# Mutational analysis of a minibinder against a pentacotripeptide-repeat protein

The target is the pentacotripeptide-repeat region of a PRORP domain-containing protein from Polarella glacialis.

Target sequence: MPEAKAVPNQITYNAAISACEKGGQWQLALNLLSLMPEAKVVPDEITYNAAISACEKGGRWQQALNLLSLMPEAKAVPNEITYNAAISACEKGGQWQQALNLLSLMPEAKAVPNQITYNADISACERGGQWQLALNLLSLMPEARVVPDKITYNAAISACEKGGRWQQALNLLS

Starting minibinder sequence: SEEEQYEQAFEQVLENLKRAKGNPAQARRSSQILRSLIEALGEEHPIAQRMRRRSDEALRALQ

Co-folded model of the target and the binder:
């Protein structure tokens, strides 16, 4: 009896993991990643980015950080997409300390923060009740040549609201 | 406590600064975040004053 002869390769696994990420199936994405060594298929940065994004969408900040920490051993180089996903996972997990740490690590990896980066860090601070840190991060965006958008200001205003800082919130509206 | 959370964040970013020899962008980013933590805790806060001294010491060691 003939059997299916298709042999999954890196592209096949990356597509499947990305589909899991888009479907919100973070555990299945991680299971597929864990099967790659047994299949003798090497994960690359695309593999890890998709798995980290799946963890981010699943609210699994610890697993997202663990995957990031494994990338050097796998010779997969993190980039701004990688860090943005990990920072967003920390944001959703309320981990403002880790989000700040990841922002501070980006130059070492030559990853350039962008609007998505700062929005996630500011929102992490907002969710952590750290209104002053959120405002401080907002003030750093011009030096990084990153333009704040509506999402940026809404997160900073929400941080001020949570901190009882009504005057600062009004100043941001102007 | 909130002070413990700030000290935890400070320690992680301070380690990134200490490793920044030969990487001015890393030194700049880490220093910006350390300063933000110190300012948010409050410049007159005794913990913030200790953080400032440790941050300055780490910066001197990179020169």
């Amino acid at each position: 009896m003939p059997e299916a002869k298709a042999v999954p390769n890196q592209i096949t696994y990356n597509a499947a993991i990305s589909a899991c990420e888009k479907g919100g199936q973070w555990q299945l994405a991680l299971n597929l990643l864990s099967l790659m060594p047994e299949a003798k298929v090497v994960p690359d940065e695309i593999t890890y980015n998709a798995a980290i994004s799946a963890c981010e969408k699943g609210g699994r900040w610890q697993q997202a950080l663990n995957l990031l920490s494994l990338m050097p051993e796998a010779k997969a180089v993190p980039n701004e997409i990688t860090y943005n996903a990990a920072i967003s996972a920390c944001e959703k997990g309320g981990q403002w300390q880790q989000a700040l740490n990841l922002l501070s690590l980006m130059p070492e990896a030559k990853a350039v923060p962008n609007q998505i980066t700062y929005n996630a860090d500011i929102s992490a601070c907002e969710r952590g009740g750290q209104w002053q840190l959120a405002l401080n991060l907002l003030s750093l965006m011009p030096e990084a040549r990153v333009v704040p958008d509506k999402i940026t200001y809404n997160a900073a205003i929400s941080a001020c609201e949570k901190g009882g800082r009504w005057q600062q919130a009004l100043n941001l509206l102007s | 406590s909130e002070e413990e959370q700030y000290e935890q964040a400070f320690e992680q970013v301070l380690e990134n600064l200490k490793r920044a020899k030969g990487n001015p962008a890393q030194a700049r980013r880490s220093s910006q975040i350390l300063r933000s933590l110190i300012e948010a805790l409050g410049e007159e806060h005794p913990i913030a004053q200790r953080m400032r001294r440790r941050s300055d010491e780490a910066l001197r060691a990179l020169q």

Every structure and effect described here is a computational prediction, and none has been measured in the laboratory.

1. The predicted verdict on binder mutations N16Y and R29I is reduced binding. In helix 1, Y16 keeps the hydrogen bond to target N101 but loses that to S104, which now bonds to binder S30. In helix 2, I29 still rests against target P107 and P113 but gives up arginine's contacts with L103 and S104, including a bond to the L103 backbone. This round cannot separate the mutations, and the starting design remains the running best.

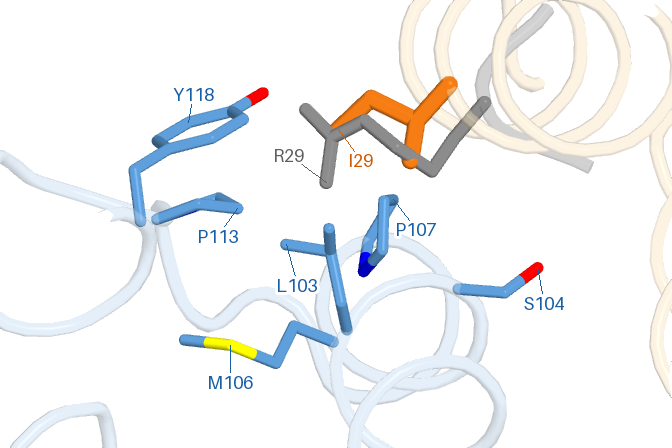
Binder mutation R29I, with the old side chain in gray, the new in orange, and target residues including L103, S104, P107 and P113 in blue. Throughout, dashed lines are the polar contacts of just the one model drawn; the text follows the consensus of the predictions, so the two can differ.

2. Predicted binding after I33S deteriorates sharply. Binder I33 lies against target L103 and S104, whereas the serine variant cannot be placed reliably on the target. A small polar side chain probably fails to supply the nonpolar bulk this patch needs.

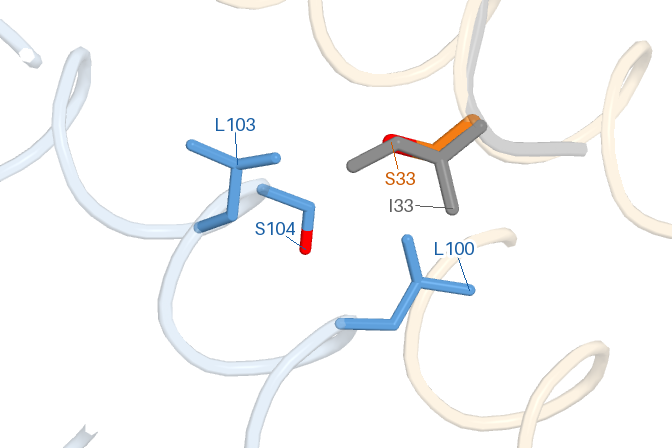
Binder mutation I33S beside target L100, L103 and S104.

3. With Q5F and Q26H, the binder is predicted to hold the target much less tightly. F5 retains contact with target W96 but loses Q97. H26 preserves glutamine's hydrogen bond to the target backbone at S104 but not at E108, and binder R29 loses its bond to target L103. Rigid rings may fit these sites less well than flexible glutamines, though either mutation could be responsible.

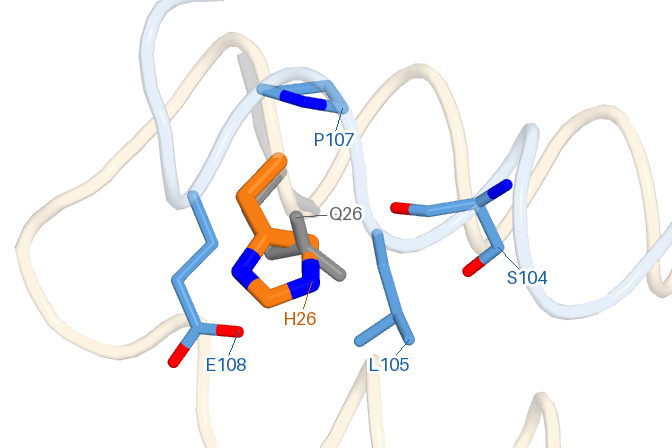
Binder mutation Q26H with target S104, L105, P107 and E108.

4. The N16Y change alone badly hurts predicted binding. Tyrosine still touches target N101, S104 and L105, but asparagine's hydrogen bonds to N101 and S104 disappear, as does the contact between binder A9 and target W96. The site seems to suit a compact amide that can both donate and accept bonds. The milder loss in round 1 suggests that R29I partly offsets the damage.

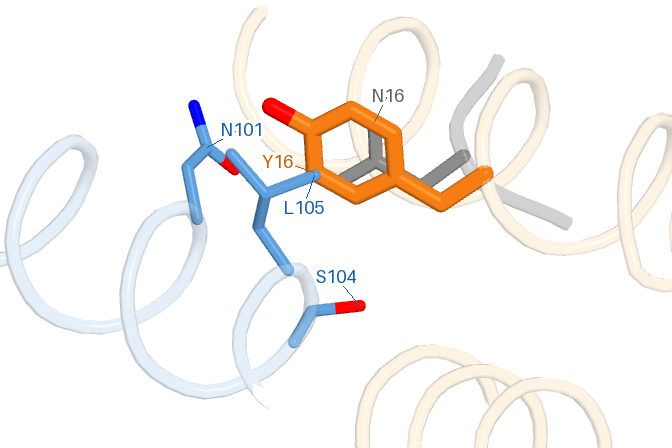
Binder mutation N16Y with target N101, S104 and L105.

5. Computed binding, given V13T, drops. Binder V13 sits against target S104, while threonine only grazes N101 and S104. The side chains are similar in size, so the likely cost is the exchange of a methyl group for a hydroxyl that finds no bonding partner on the target.

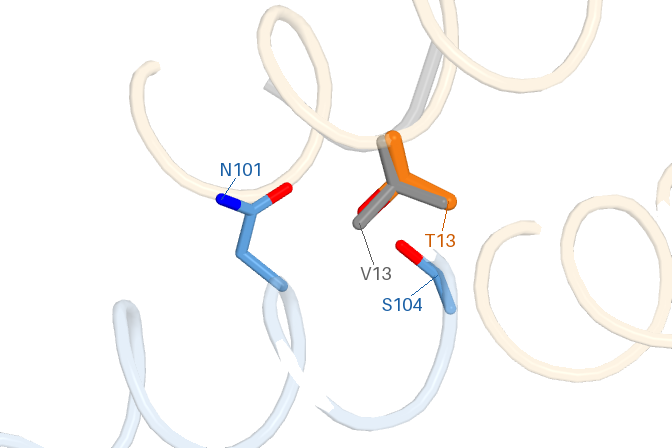
Binder mutation V13T near target N101 and S104.

6. The predicted verdict on Q32S with A40L is greatly reduced binding. In the running best, Q32 contacts target L140 and hydrogen-bonds to E143, while A40 fits against target Q132 and L133. The variant has no dependable bound arrangement. Serine may be too short to reach E143, or leucine too large for alanine's space, but neither cause is isolated.

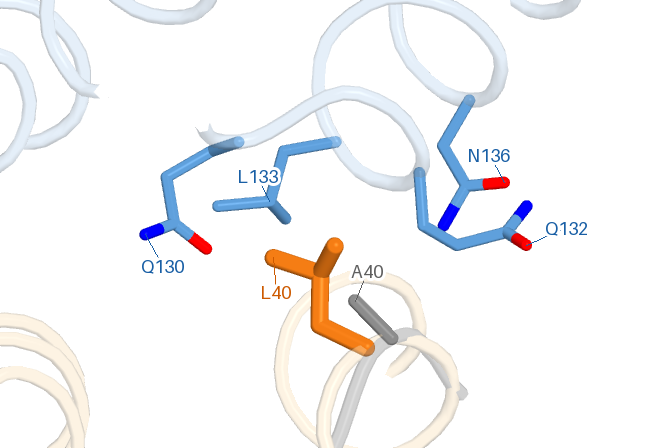
Binder mutation A40L, laid onto the earlier design's pose, with target Q130, Q132, L133 and N136.

7. Modelled binding after E2A and N16D deteriorates. A2 loses glutamate's hydrogen bond to target Q130. D16 keeps its contacts with target S104 and L105 but no longer bonds to N101, perhaps because aspartate lacks the amide donor. Elsewhere, binder S30 gains a bond to target S104 and binder R29 loses its bond to target L103. Each mutation's share is unresolved.

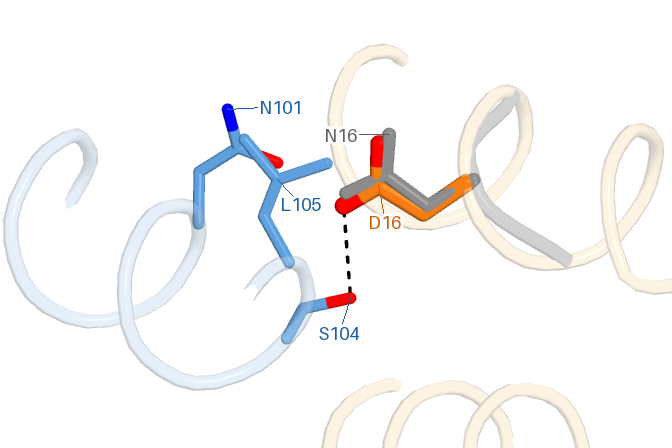
Binder mutation N16D beside target N101, S104 and L105.

8. The E2Q change is essentially neutral for predicted binding. Glutamine hydrogen-bonds to target Q130 just as glutamate does, which suggests that the negative charge is dispensable here. The mutation is not carried forward.

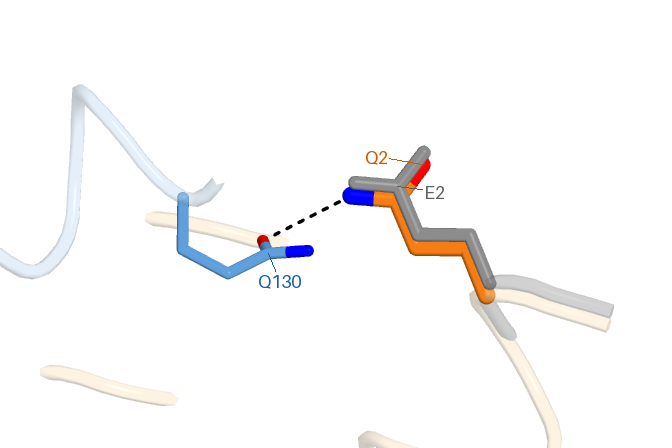
Binder mutation E2Q with target Q130.

9. Expected binding, given Q26I, drops steeply. Isoleucine lies against target P107 and E108, but its hydrocarbon side chain cannot reproduce glutamine's hydrogen bonds to the backbone of S104 and E108. Losing these bonds with no polar replacement is the probable cause.

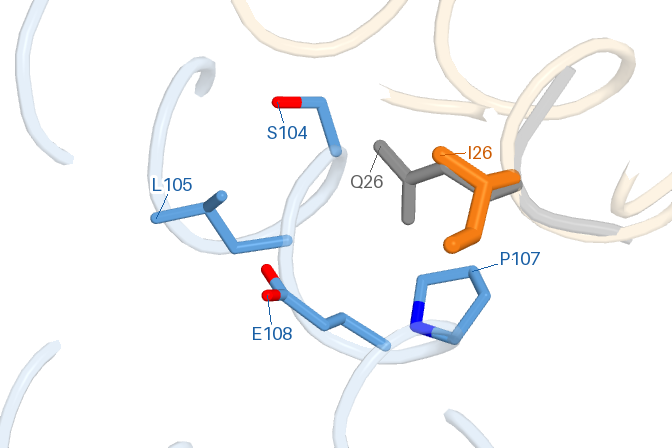
Binder mutation Q26I near target S104, L105, P107 and E108.

10. The computed verdict on Y6L with V13G is severely reduced binding. Binder Y6 contacts target W96, Q130 and L133 and hydrogen-bonds to Q130, while V13 meets target S104. The variant's placement is too uncertain to assign new contacts. Leucine lacks the ring and hydroxyl, and glycine removes packing and tends to loosen helices, so both may contribute.

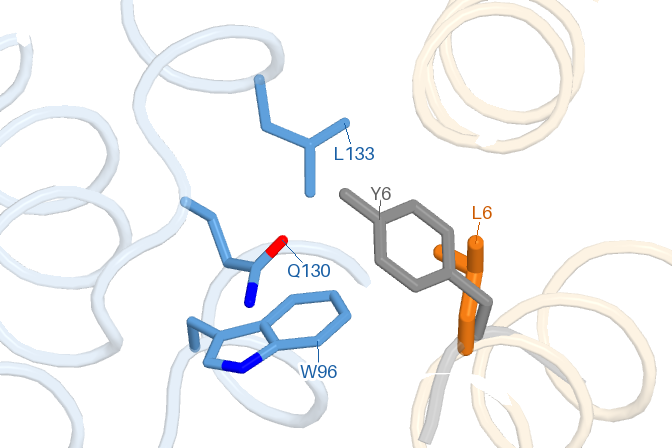
Binder mutation Y6L, laid onto the earlier design's pose, with target W96, Q130 and L133.

11. Predicted binding after R19Y deteriorates. Binder R19 forms a salt bridge with target E108, whereas tyrosine makes no persistent contact. The bond from binder R29 to the target L103 backbone also disappears. A long, positively charged side chain appears the better partner for the acidic E108.

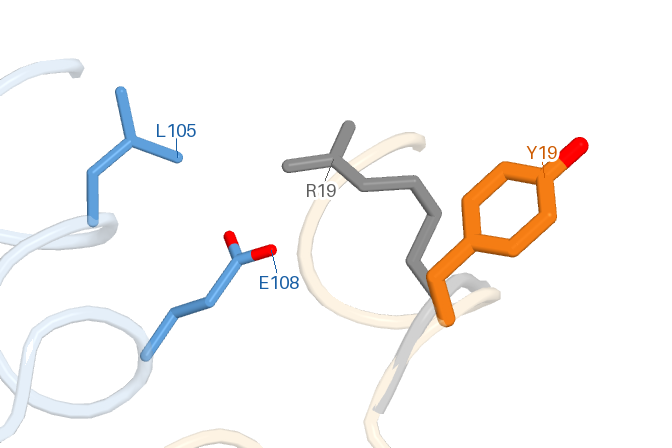
Binder mutation R19Y with target L105 and E108.

12. With A25Q, the binder is predicted to bind about as tightly. Both alanine and glutamine merely brush target P107, so the added length seems to find nothing useful at this edge of the interface. The starting design is still the running best.

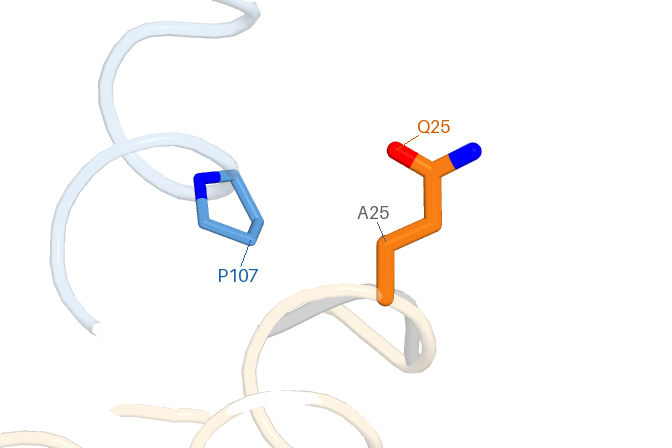
Binder mutation A25Q beside target P107.

13. The combined E2R and S30N change helps predicted binding, and the variant becomes the running best. Where S30 scarcely reaches target S104, N30 packs against it and hydrogen-bonds to its backbone. R2, by contrast, keeps only a glancing contact with target Q130. Binder Q26 loses its backbone bonds to target S104 and E108 but now packs against E108, binder L37 gains target L100, and binder Y6 loses target L133. N30 may take over the backbone recognition that Q26 provided, although the gain cannot be credited to either mutation alone.

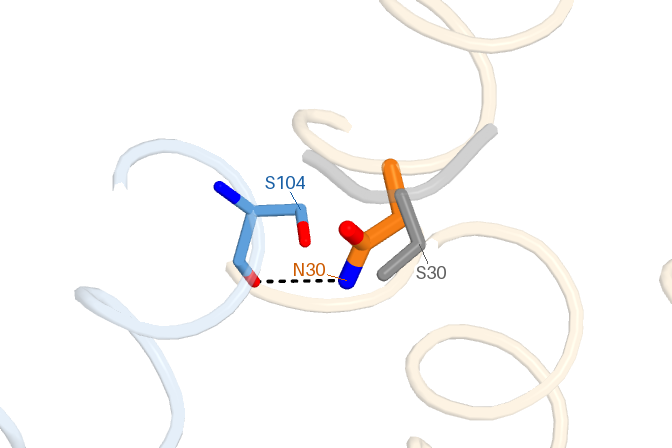
Binder mutation S30N with target S104.

14. Modelled binding, given N30T and Q32A, drops below that of the new running best. T30 still touches target S104 and A32 still touches target L140, but the hydrogen bonds to the S104 backbone and to E143 are gone. Packing alone thus seems insufficient at one or both positions.

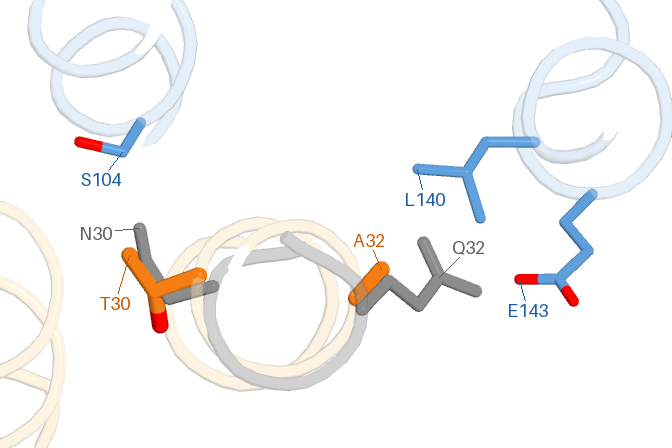
Binder mutations Q32A and N30T with target S104, L140 and E143.

15. The predicted verdict on L37Y with E39S is roughly unchanged binding. Y37 adds target W96 to leucine's contacts with L100 and L133. S39 hydrogen-bonds to target N136, which glutamate hardly reaches, and binder Y6 regains target L133. The contacts do not explain the absence of a gain, and neither mutation is kept.

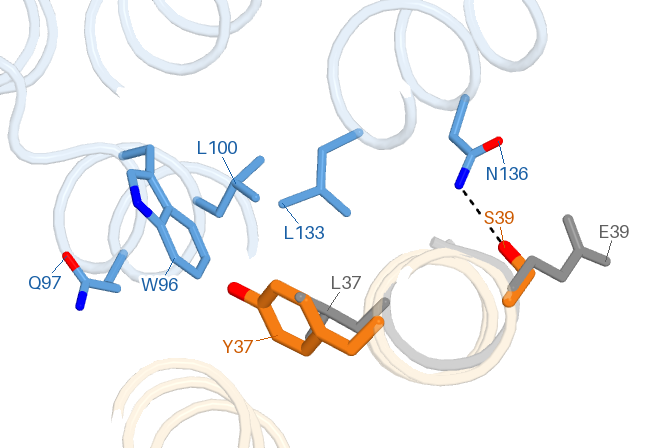
Binder mutations L37Y and E39S with target W96, Q97, L100, L133 and N136.

16. Computed binding after R29L improves. In the running best, R29 contacts target P107 and P113 without the L103 backbone bond seen at the start. Leucine instead settles against target L103 and P107, while binder R2 gains a hydrogen bond to target Q130 and binder loop residue N23 bonds to the P107 backbone. A hydrophobic side chain plausibly suits this nonpolar patch better than a charged one, in keeping with the apparent benefit of R29I in round 1. R29L joins the running best.

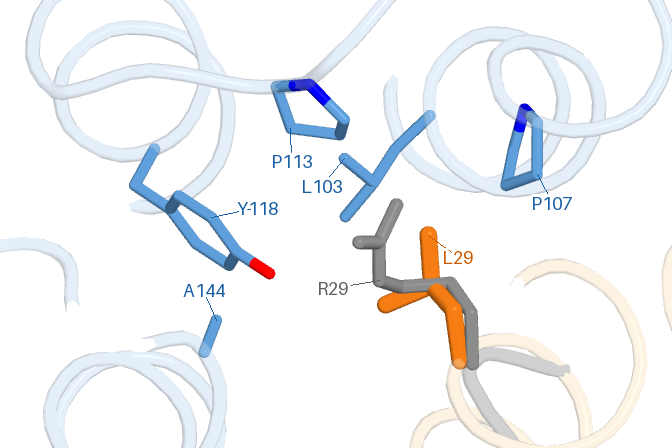
Binder mutation R29L among target L103, P107, P113, Y118 and A144.

17. With N16G and A40P, the binder is expected to bind far less tightly. G16 forfeits asparagine's contacts with target N101, S104 and L105, and P40 keeps target Q132 but loses L133. Binder R2 loses its bond to target Q130 and binder A9 its contact with target W96, although binder E39 gains a bond to target N136. Glycine and proline both tend to destabilize helices, which may compound the lost contacts. Neither mutation is kept.

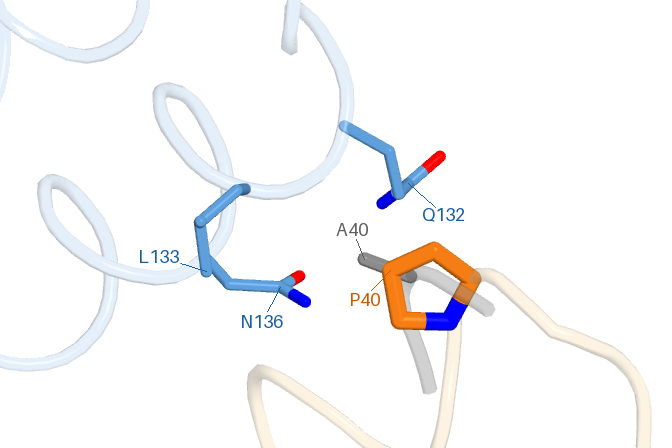
Binder mutation A40P near target Q132, L133 and N136.

The overall best design is that of round 16. It carries E2R, S30N and R29L, has a confidently modelled interface, and is predicted to bind far better than the starting design.

Final sequence: SREEQYEQAFEQVLENLKRAKGNPAQARLNSQILRSLIEALGEEHPIAQRMRRRSDEALRALQ

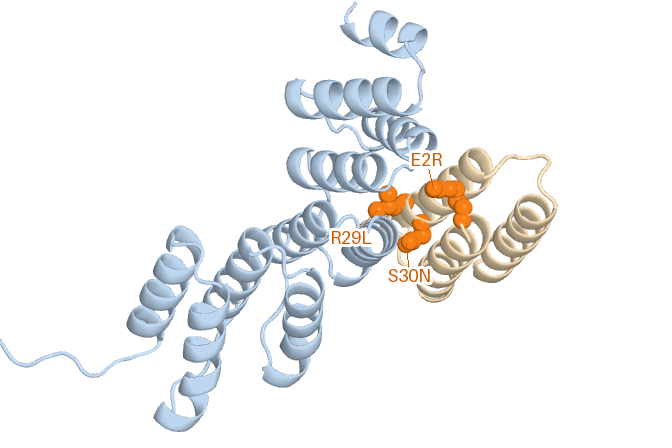
The whole final complex, with the target in pale blue, the binder in pale orange, and the side chains that differ from the start as orange spheres.

Against this target, the predictions favor a pair of binder helices that combine nonpolar packing with well-placed hydrogen bonds around target S104. On helix 1, they favor a compact amide at position 16 for target N101 and S104, a small hydrophobic residue at 13 for S104, and a positive charge at 19 for E108. On helix 2, they favor aliphatic side chains at 29 and 33 against target L103 and its neighbors, and glutamine at 26 beside P107 and E108, although position 26 is tested only before S30N arrives.

Evidence from paired mutations is less direct. It supports binder N30 for the target S104 backbone, Q32 for target L140 and E143, Q5 and Y6 around target W96, and the small A40 against target Q132 and L133. Binder positions 2, 25, 37 and 39 appear more tolerant. The predictions disfavor small polar residues at 13 and 33, tyrosine at 16 or 19, the removal of hydrogen-bonding groups where the target offers a steady partner, and probably glycine or proline within either helix.